Side-chain substitutions in a minibinder against a Bdellovibrionales DUF192 protein

The target was a DUF192 domain-containing protein from Bdellovibrionales: MAQLKNLTKNQIITAKVIEARTFWERSKGLLGRDGIDRDTSMWIHQCPSIHTFFMRFTIDAVFVDHQLKVTSIKDKIPPGRITVPTFGSSSVFEMAAGLAREMNIQVGDQLHVGD

The starting design was a 94-residue minibinder: QKYNASDEEIRELARLIAESFFDLVKKGELKKSDLPKNAEEVIFRFFKSGFKKVDDEGLSIEEALKKVKKEFSFLHKKVLALLSLTIKAMLSHF

Predicted structure:
């Protein structure tokens, strides 16, 4: 299982990454779940903005460019919201609410997905 | 862009969204009477219609959305709005 790492801060953000690559996987996202483990993130490809309509829990969203450099961080997005696209964003990591702040993830940080 | 969602995938989405609408009723944010009878089936038809208009009929996202909103105008306004925003988001971000 691939990990989400912050190379800029030499940290592991989450030990598990679930990838959503197909149109259907990206559309489903975290729907139907009651939460997400603090040690798991979902990498939604080709996703410069998100909505939380029909979600059951609050999340953090970390947007990245094609090189996985952090472009935007949306902290504690409650259900029933939609984000505005951020310039340069290509994909997003969705994770447990509060984790982005706890891990001090900042715009410009270089992320990596791998073992 | 062909989305090629199968009926099985669309039905799973419809079930999850119907459950979410029932949650809104439970929280008092929506009345049970605002939901159509057989909500899952109606939601399934909503999304299937939208995907078909783009994939099979070749309509733009905007034109497909306009037609689907008209086709399902019998839905309560809050229900239709949430479904419309959701399908627009799905079709637009790829």
């Amino acid at each position: 299982m691939a990990q989400l790492k912050n190379l800029t801060k030499n940290q592991i953000i989450t030990a598990k990454v679930i990838e959503a690559r197909t149109f259907w996987e990206r559309s489903k996202g975290l729907l139907g779940r009651d939460g997400i483990d603090r040690d798991t993130s979902m990498w939604i490809h080709q996703c410069p903005s998100i909505h939380t309509f029909f979600m059951r829990f609050t999340i953090d969203a970390v947007f990245v460019d094609h090189q996985l450099k952090v472009t935007s961080i949306k902290d504690k997005i409650p259900p029933g919201r939609i984000t505005v696209p951020t310039f340069g964003s290509s994909s997003v990591f969705e994770m447990a609410a509060g984790l982005a702040r706890e891990m001090n993830i900042q715009v410009g940080d270089q992320l990596h997905v791998g073992d | 862009q062909k989305y090629n969602a199968s009926d099985e995938e669309i039905r799973e989405l419809a079930r999850l969204i119907a459950e979410s609408f029932f949650d809104l009723v439970k929280k008092g944010e929506l009345k049970k009477s605002d939901l159509p009878k057989n909500a899952e089936e109606v939601i399934f038809r909503f999304f299937k219609s939208g995907f078909k208009k783009v994939d099979d009929e070749g309509l733009s996202i905007e034109e497909a959305l306009k037609k689907v909103k008209k086709e399902f105008s019998f839905l309560h306004k809050k229900v239709l709005a949430l479904l419309s925003l959701t399908i627009k988001a799905m079709l637009s971000h790829f």

The site comprised a helical stretch of the target, bearing Phe23, Trp24, Ser27 and Lys28, and loops bearing Leu31, Ser49, His51, Phe53, Phe54 and Arg56. The binder met it mainly through its first and fourth helices. All structures and effects on binding were computational judgements drawn from a predicted interface, and none was measured. Each step was compared with the parent, the best design up to that point.

Step 1 changed isoleucine 17 to tyrosine and phenylalanine 21 to leucine in the first helix, and leucine 82 to lysine in the fourth. All had touched target Phe54, and Leu82 also met target Phe53. The modelled interaction became weaker. No reliable pose emerged, perhaps because the greasy surroundings of Phe54 had been reshaped and given a charge.

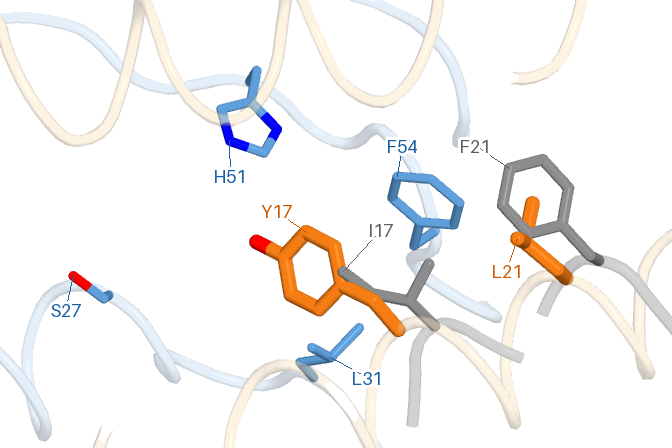
Isoleucine 17 to tyrosine and phenylalanine 21 to leucine near target Leu31 and Phe54, with old side chains gray, new ones orange and target residues blue. Here and below, any dashes link polar atoms that lie close in one sampled model; some don't hold up in repeat predictions, and the text doesn't count them.

Step 2 substituted isoleucine 17 to valine, phenylalanine 51 to tyrosine and histidine 93 to leucine. Ile17 had rested on target Phe54 and the second helix's Phe51 on target Phe23, while His93, in the fourth helix, hydrogen-bonded to target Ser49. The variant was a poorer predicted binder. Its placement was uncertain, but leucine's inability to form that side-chain bond may have contributed.

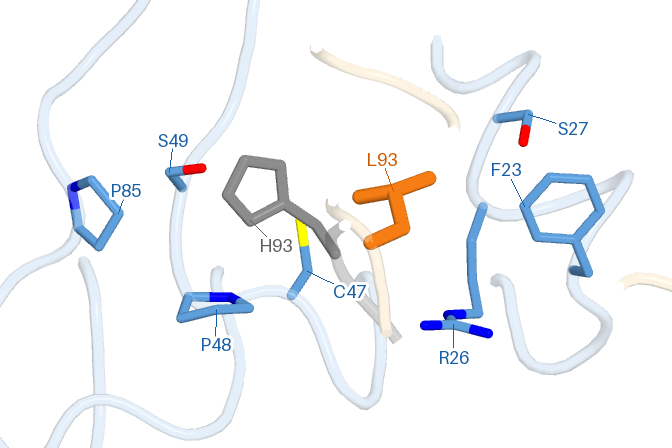
Histidine 93 to leucine near target Cys47, Pro48 and Ser49.

In step 3, glutamate 9 went to alanine, leucine 85 to tryptophan and phenylalanine 94 to methionine. Glu9 had lain against target Trp24 and Leu85 against target Phe53, while the terminal Phe94 grazed target Arg26. The set was predicted to weaken binding. Without a dependable pose, crowding by the large tryptophan ring remained only a possibility.

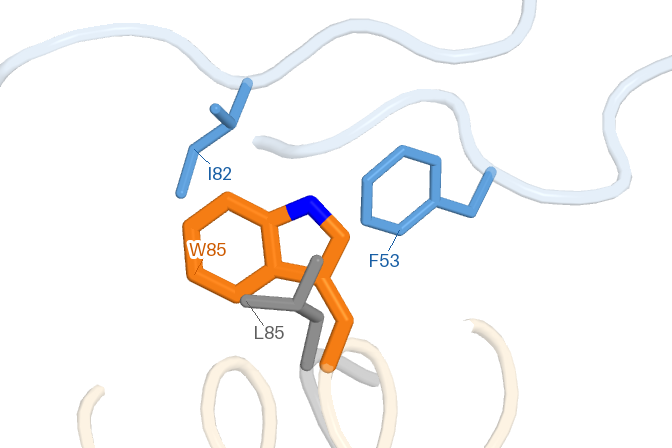
Leucine 85 to tryptophan beside target Phe53 and Ile82.

Step 4 combined glutamate 9 to methionine, methionine 90 to histidine and histidine 93 to threonine. Glu9 had contacted target Trp24, Met90 target Phe23 and Ser27, and His93 target Ser49. These substitutions were predicted to destabilize the complex greatly. The binder could not be placed with confidence. A rigid, polar ring may have been a poor replacement for flexible methionine against the target helix.

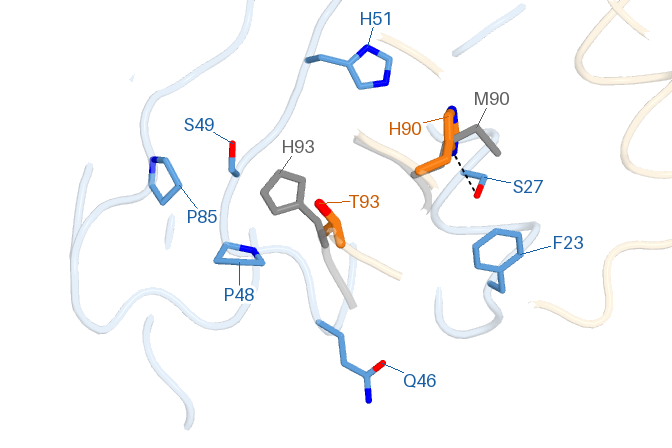
Histidine 93 to threonine and methionine 90 to histidine near target Phe23, Ser27 and Ser49.

Step 5 changed glutamate 12 to glutamine, serine 20 to isoleucine and alanine 89 to histidine. Glu12 had touched target Trp24 and formed a salt bridge with target Lys28, Ser20 had hydrogen-bonded to the backbone of target Phe54, and Ala89 had met target His51. The set was predicted to be harmless but no improvement, so the parent stayed. Gln12 kept only the Trp24 contact, and Ile20 lay on target Phe54 and Arg56 without the hydrogen bond. His89 bonded to the backbone of target Ser49 and reached Ile50 and Ile82, while binder Phe94 engaged target Arg26. Gains and losses may have cancelled.

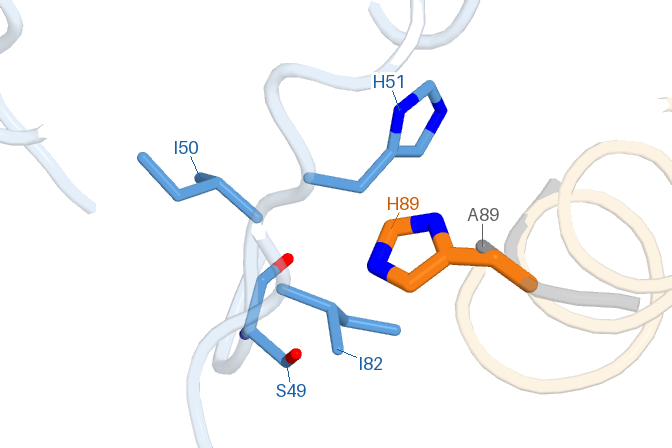
Alanine 89 to histidine among target Ser49, Ile50, His51 and Ile82.

Step 6 took glutamates 9 and 12 to tryptophan and histidine 93 to leucine. Both glutamates had leaned on target Trp24, with Glu12 also paired to target Lys28, and His93 had bonded to target Ser49. The modelled interaction became much weaker. No trustworthy pose remained, possibly because added bulk beside Trp24 compounded the loss of polar partners.

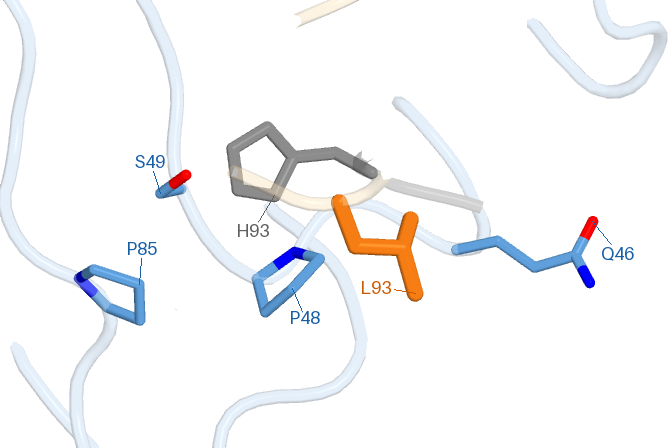
Histidine 93 to leucine near target Pro48 and Ser49, with the variant overlaid on the parent's pose.

Step 7 introduced alanine 5 to methionine, alanine 89 to phenylalanine and phenylalanine 94 to leucine. Ala5, in the opening loop, had lacked a steady partner, Ala89 had touched target His51, and Phe94 had skimmed target Arg26. The variant was a better predicted binder and became the parent. Met5 covered target Phe23 and Trp24, Leu94 joined it on Phe23, and Phe89 spread over target Ser49, Ile50, His51 and Ile82. The added nonpolar contact plausibly outweighed the loss of the Glu12 salt bridge, although no single substitution could be credited.

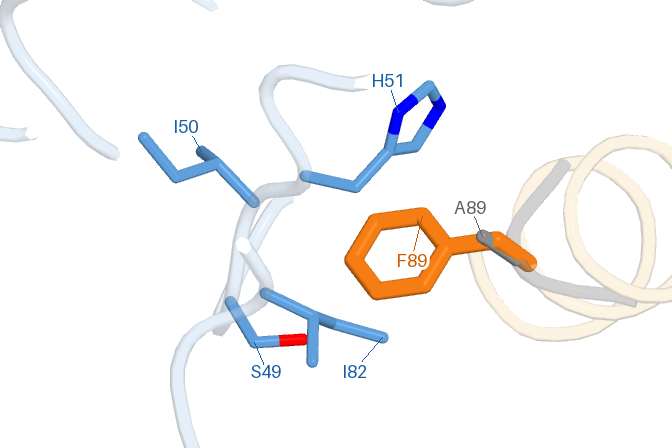
Alanine 89 to phenylalanine among target Ser49, Ile50, His51 and Ile82.

Step 8 altered neighbours of target Phe54, changing isoleucine 17 to glutamine, serine 20 to threonine and phenylalanine 21 to tyrosine. This was predicted to be very harmful. The pose was unresolved, but an amide and an extra hydroxyl would probably be costly to bury beside a ring offering no good hydrogen-bond partner.

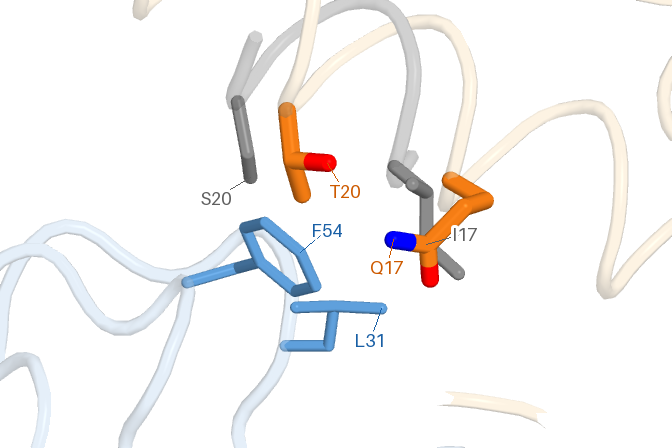
Serine 20 to threonine and isoleucine 17 to glutamine near target Leu31 and Phe54.

In step 9, isoleucine 17 went to methionine, serine 20 to glycine and phenylalanine 89 to valine. The first two had contacted target Phe54, and Phe89 the patch around target His51. Binding was predicted to weaken sharply. Met17 still met Phe54, but Gly20 hardly reached it and lost the hydrogen bond. Val89 retained target His51 and Ile82, and binder His93 lost target Pro48 and Ser49. Glycine may have both uncovered Phe54 and loosened the first helix.

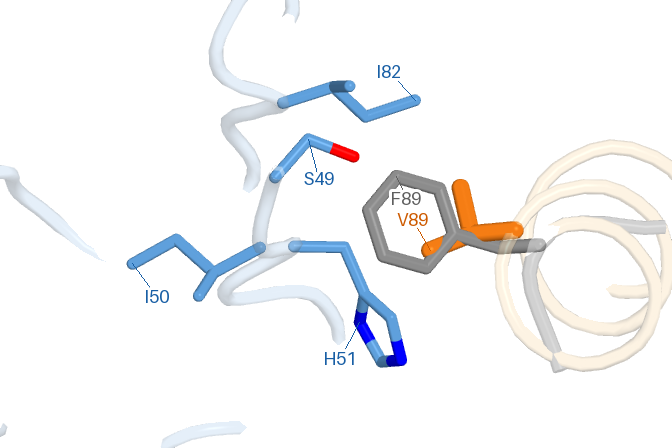
Phenylalanine 89 to valine near target His51 and Ile82.

Step 10 changed tyrosine 3 to glutamine, leucine 82 to alanine and phenylalanine 89 to tyrosine. Their respective target partners had been Phe23, the Phe53 and Phe54 pair, and the His51 patch. The set was predicted to destabilize the complex. Gln3 kept its contact, Tyr89 exchanged target Ile82 for a hydrogen bond to the Ser49 backbone, and Ala82 fell short of Phe53. Reduced cover of that ring was a plausible cause.

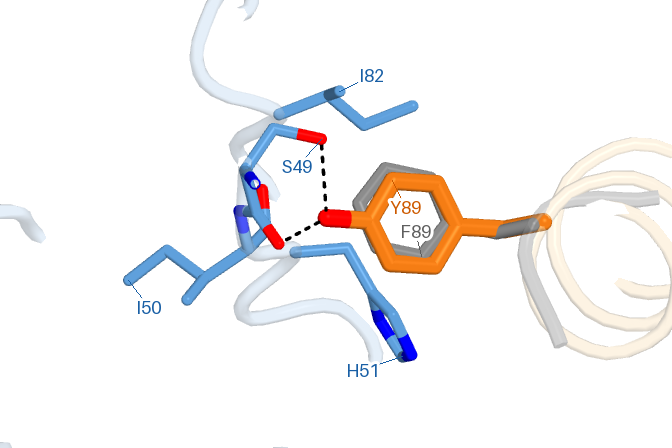
Phenylalanine 89 to tyrosine near target Ser49, His51 and Ile82.

Step 11 comprised leucine 24 to methionine, aspartate 34 to glutamine and threonine 86 to alanine. Only Thr86, in the fourth helix, had held a steady contact, with target Phe54. The modelled interaction became stronger, and all three were carried forward. Met24 reached Phe54 from the first helix and Ala86 still touched it, while Gln34, in a loop, had no stable partner. Binder Asp23 lost its salt bridge to target Arg56. A longer reach at 24 and removal of a hydroxyl at 86 may together have enclosed Phe54 better.

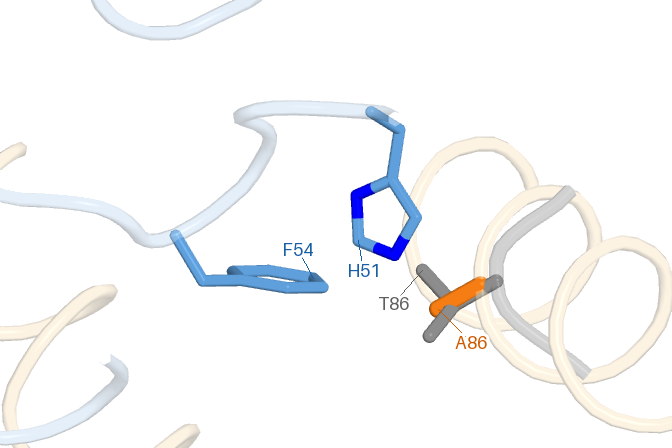
Threonine 86 to alanine beside target His51 and Phe54.

Step 12 substituted tyrosine 3 to histidine, glutamate 9 to aspartate and phenylalanine 89 to methionine. These had touched target Phe23, Trp24 and the His51 patch, respectively. The result was a poorer predicted binder. Each new side chain kept the same partners, so the contacts did not explain the decline.

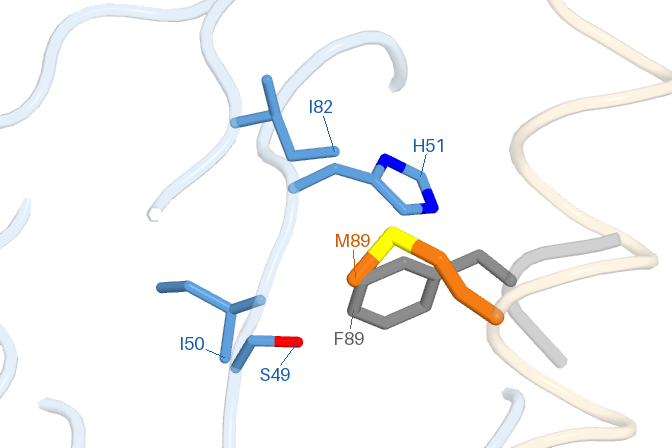
Phenylalanine 89 to methionine among target Ser49, Ile50, His51 and Ile82.

Step 13 changed isoleucine 17 to leucine, glutamate 19 to aspartate and leucine 82 to isoleucine. Ile17 had met target Phe54, Glu19 had formed a salt bridge with target Arg56, and Leu82 had spanned target Phe53 and Phe54. The set was predicted to weaken binding greatly. Leu17 kept its contact, but the shorter Asp19 scarcely reached Arg56 and binder Ile82 lost Phe53. Reach and branching apparently mattered even with chemistry conserved, and new polar contacts from binder Glu12 and His93 did not compensate.

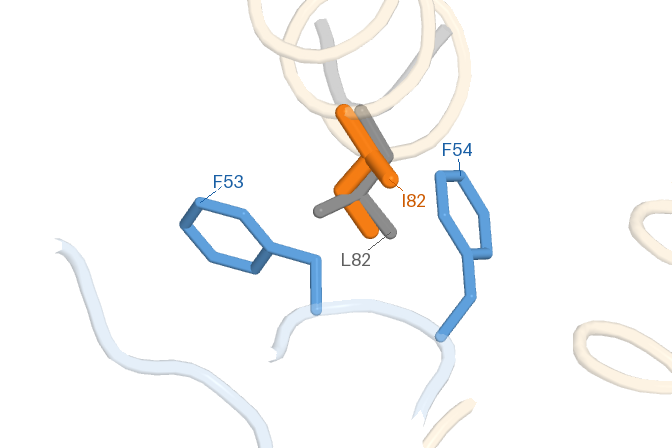
Leucine 82 to isoleucine beside target Phe53 and Phe54.

In step 14, methionine 5 went to glycine, isoleucine 17 to serine and methionine 90 to arginine. Met5 had covered target Phe23 and Trp24, Ile17 target Phe54, and Met90 target Phe23 and Ser27. The modelled interaction became far weaker. No convincing pose was found, probably because nonpolar cover had been stripped from both aromatic regions at once.

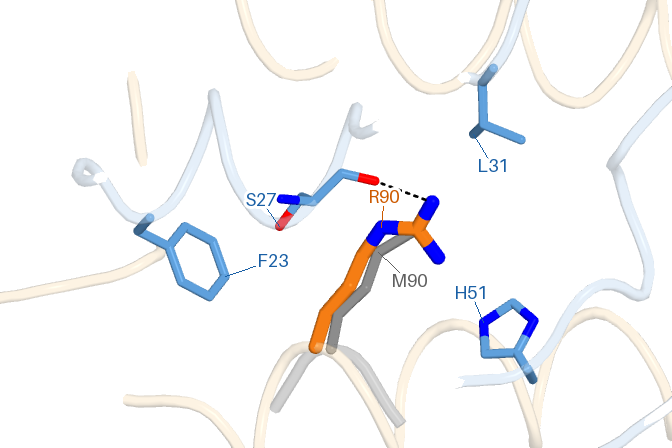
Methionine 90 to arginine near target Phe23, Ser27, Leu31 and His51.

Step 15 combined glutamate 19 to tyrosine, alanine 86 to methionine and methionine 90 to leucine. Glu19 had paired with target Arg56, Ala86 had touched target Phe54, and Met90 had lain across target Phe23 and Ser27. The combination was predicted to be strongly destabilizing. Tyr19 rested on Arg56 with a hydrogen bond in place of the salt bridge, Met86 extended to target His51 and Phe53, and Leu90 lost Phe23. Crowding at 86, or either lost interaction, could have been responsible.

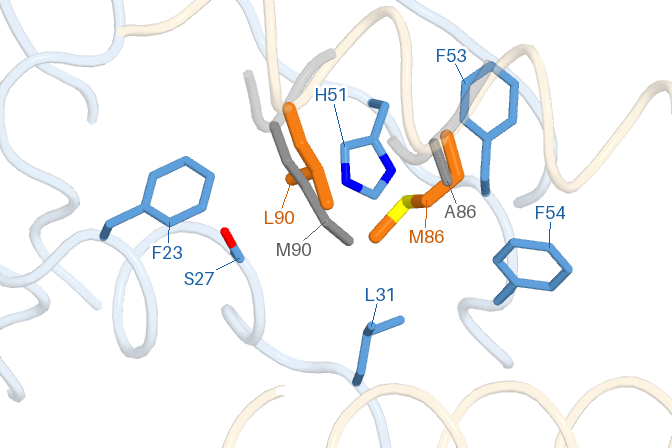
Alanine 86 to methionine and methionine 90 to leucine near target Phe23, Ser27, His51 and Phe54.

Step 16 changed tyrosine 3 to leucine, leucine 16 to methionine and phenylalanine 89 to asparagine. Tyr3 had touched target Phe23, Leu16 target Lys28 and Leu31, and Phe89 the target's His51 patch. This was predicted to be harmful. Leu3 kept its partner, Met16 added target Gly32, and Asn89 retained only His51. These contacts did not single out a cause.

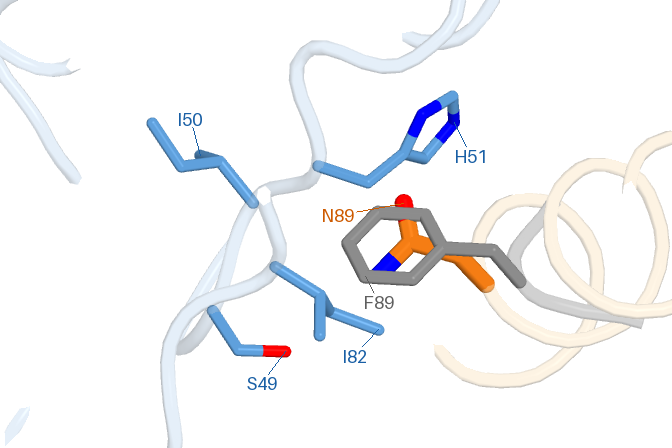
Phenylalanine 89 to asparagine near target Ser49, His51 and Ile82.

Step 17 joined leucine 16 to methionine with phenylalanine 21 to histidine and leucine 94 to isoleucine. Leu16 had sat against target Lys28 and Leu31, Phe21 against target Phe54, and Leu94 against target Phe23. The variant was a much poorer predicted binder. Met16 added target Trp24 and Gly32, His21 stayed on Phe54, and Ile94 only brushed target Phe23 and Arg26. A polar ring beside Phe54 and thinner cover of Phe23 may have outweighed the gains, which included the restored salt bridge from binder Asp23.

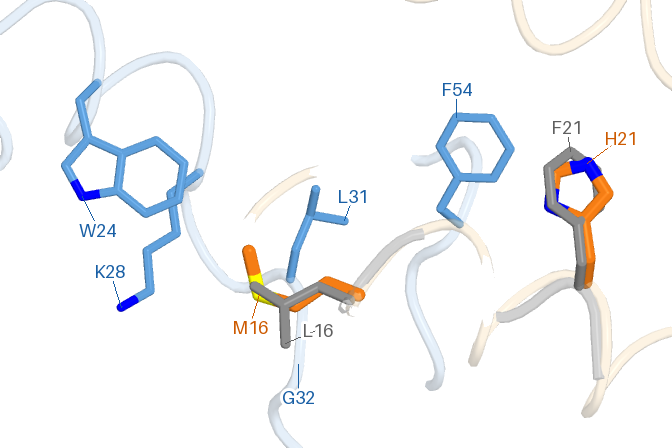
Leucine 16 to methionine and phenylalanine 21 to histidine near target Trp24, Lys28, Leu31 and Phe54.

Step 18 substituted aspartate 23 to phenylalanine, lysine 67 to glutamate and phenylalanine 89 to serine. Neither Asp23 in the first helix nor Lys67 in the third had a steady partner in the parent, whereas Phe89 covered the target's His51 patch. The set was predicted to strengthen binding and was retained. The binder's new Phe23 lay against target Arg56, Glu67 made no steady contact, and Ser89 only grazed His51. An aromatic face against arginine can give a favorable cation–π interaction, a possible source of the gain. A large side chain at 89 was evidently dispensable in this setting.

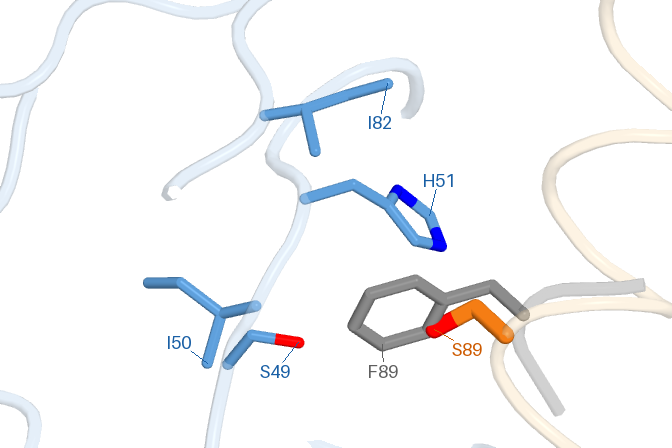
Phenylalanine 89 to serine near target Ser49, Ile50, His51 and Ile82.

The design from step 18 was the best overall and a far better predicted binder than the start. It carried Met5, Phe23, Met24, Gln34, Glu67, Ala86, Ser89 and Leu94 in the sequence: QKYNMSDEEIRELARLIAESFFFMVKKGELKKSQLPKNAEEVIFRFFKSGFKKVDDEGLSIEEALKEVKKEFSFLHKKVLALLSLAIKSMLSHL

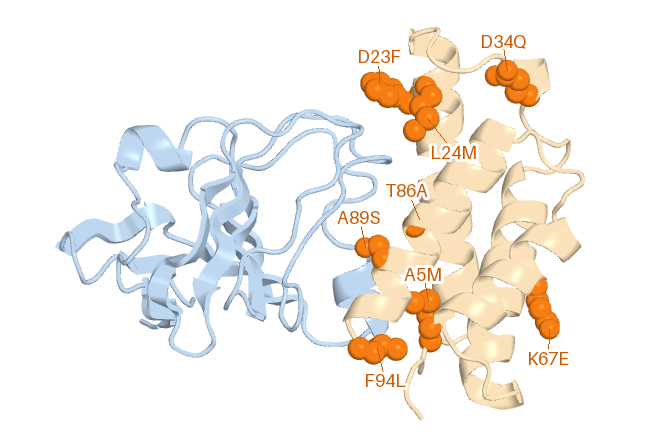
The final complex, with the target pale blue, the binder pale orange and side chains that differ from the start as orange spheres.

Because substitutions always came in groups, the preferences at individual positions remained inferences. Above all, the predictions favored a closely fitted, largely nonpolar enclosure for target Phe54 and Phe53, built from binder Ile17, Phe21, Met24, Leu82, Leu85 and a small Ala86. Every set that replaced Ile17, Phe21 or Leu82 fared worse, even with similar side chains. Binder Ser20 added a hydrogen bond to the target backbone, although isoleucine was tolerated there in one combination. Over target Phe23 and Trp24, the predictions favored hydrophobic cover from binder Tyr3, Met5, Leu13, Phe51, Met90 and Leu94, with Glu9 and Leu16 retained alongside.

At the edges, they favored binder His93 as a hydrogen-bond partner for target Ser49, and an aromatic residue at binder position 23 against target Arg56, with Glu19 left in place. Bulk at position 89 and the salt bridges from binder positions 12 and 23 appeared optional. The predictions weighed against polar or charged replacements at 17, 21, 82 and 90, larger side chains at 85 and 86, and glycine at 20.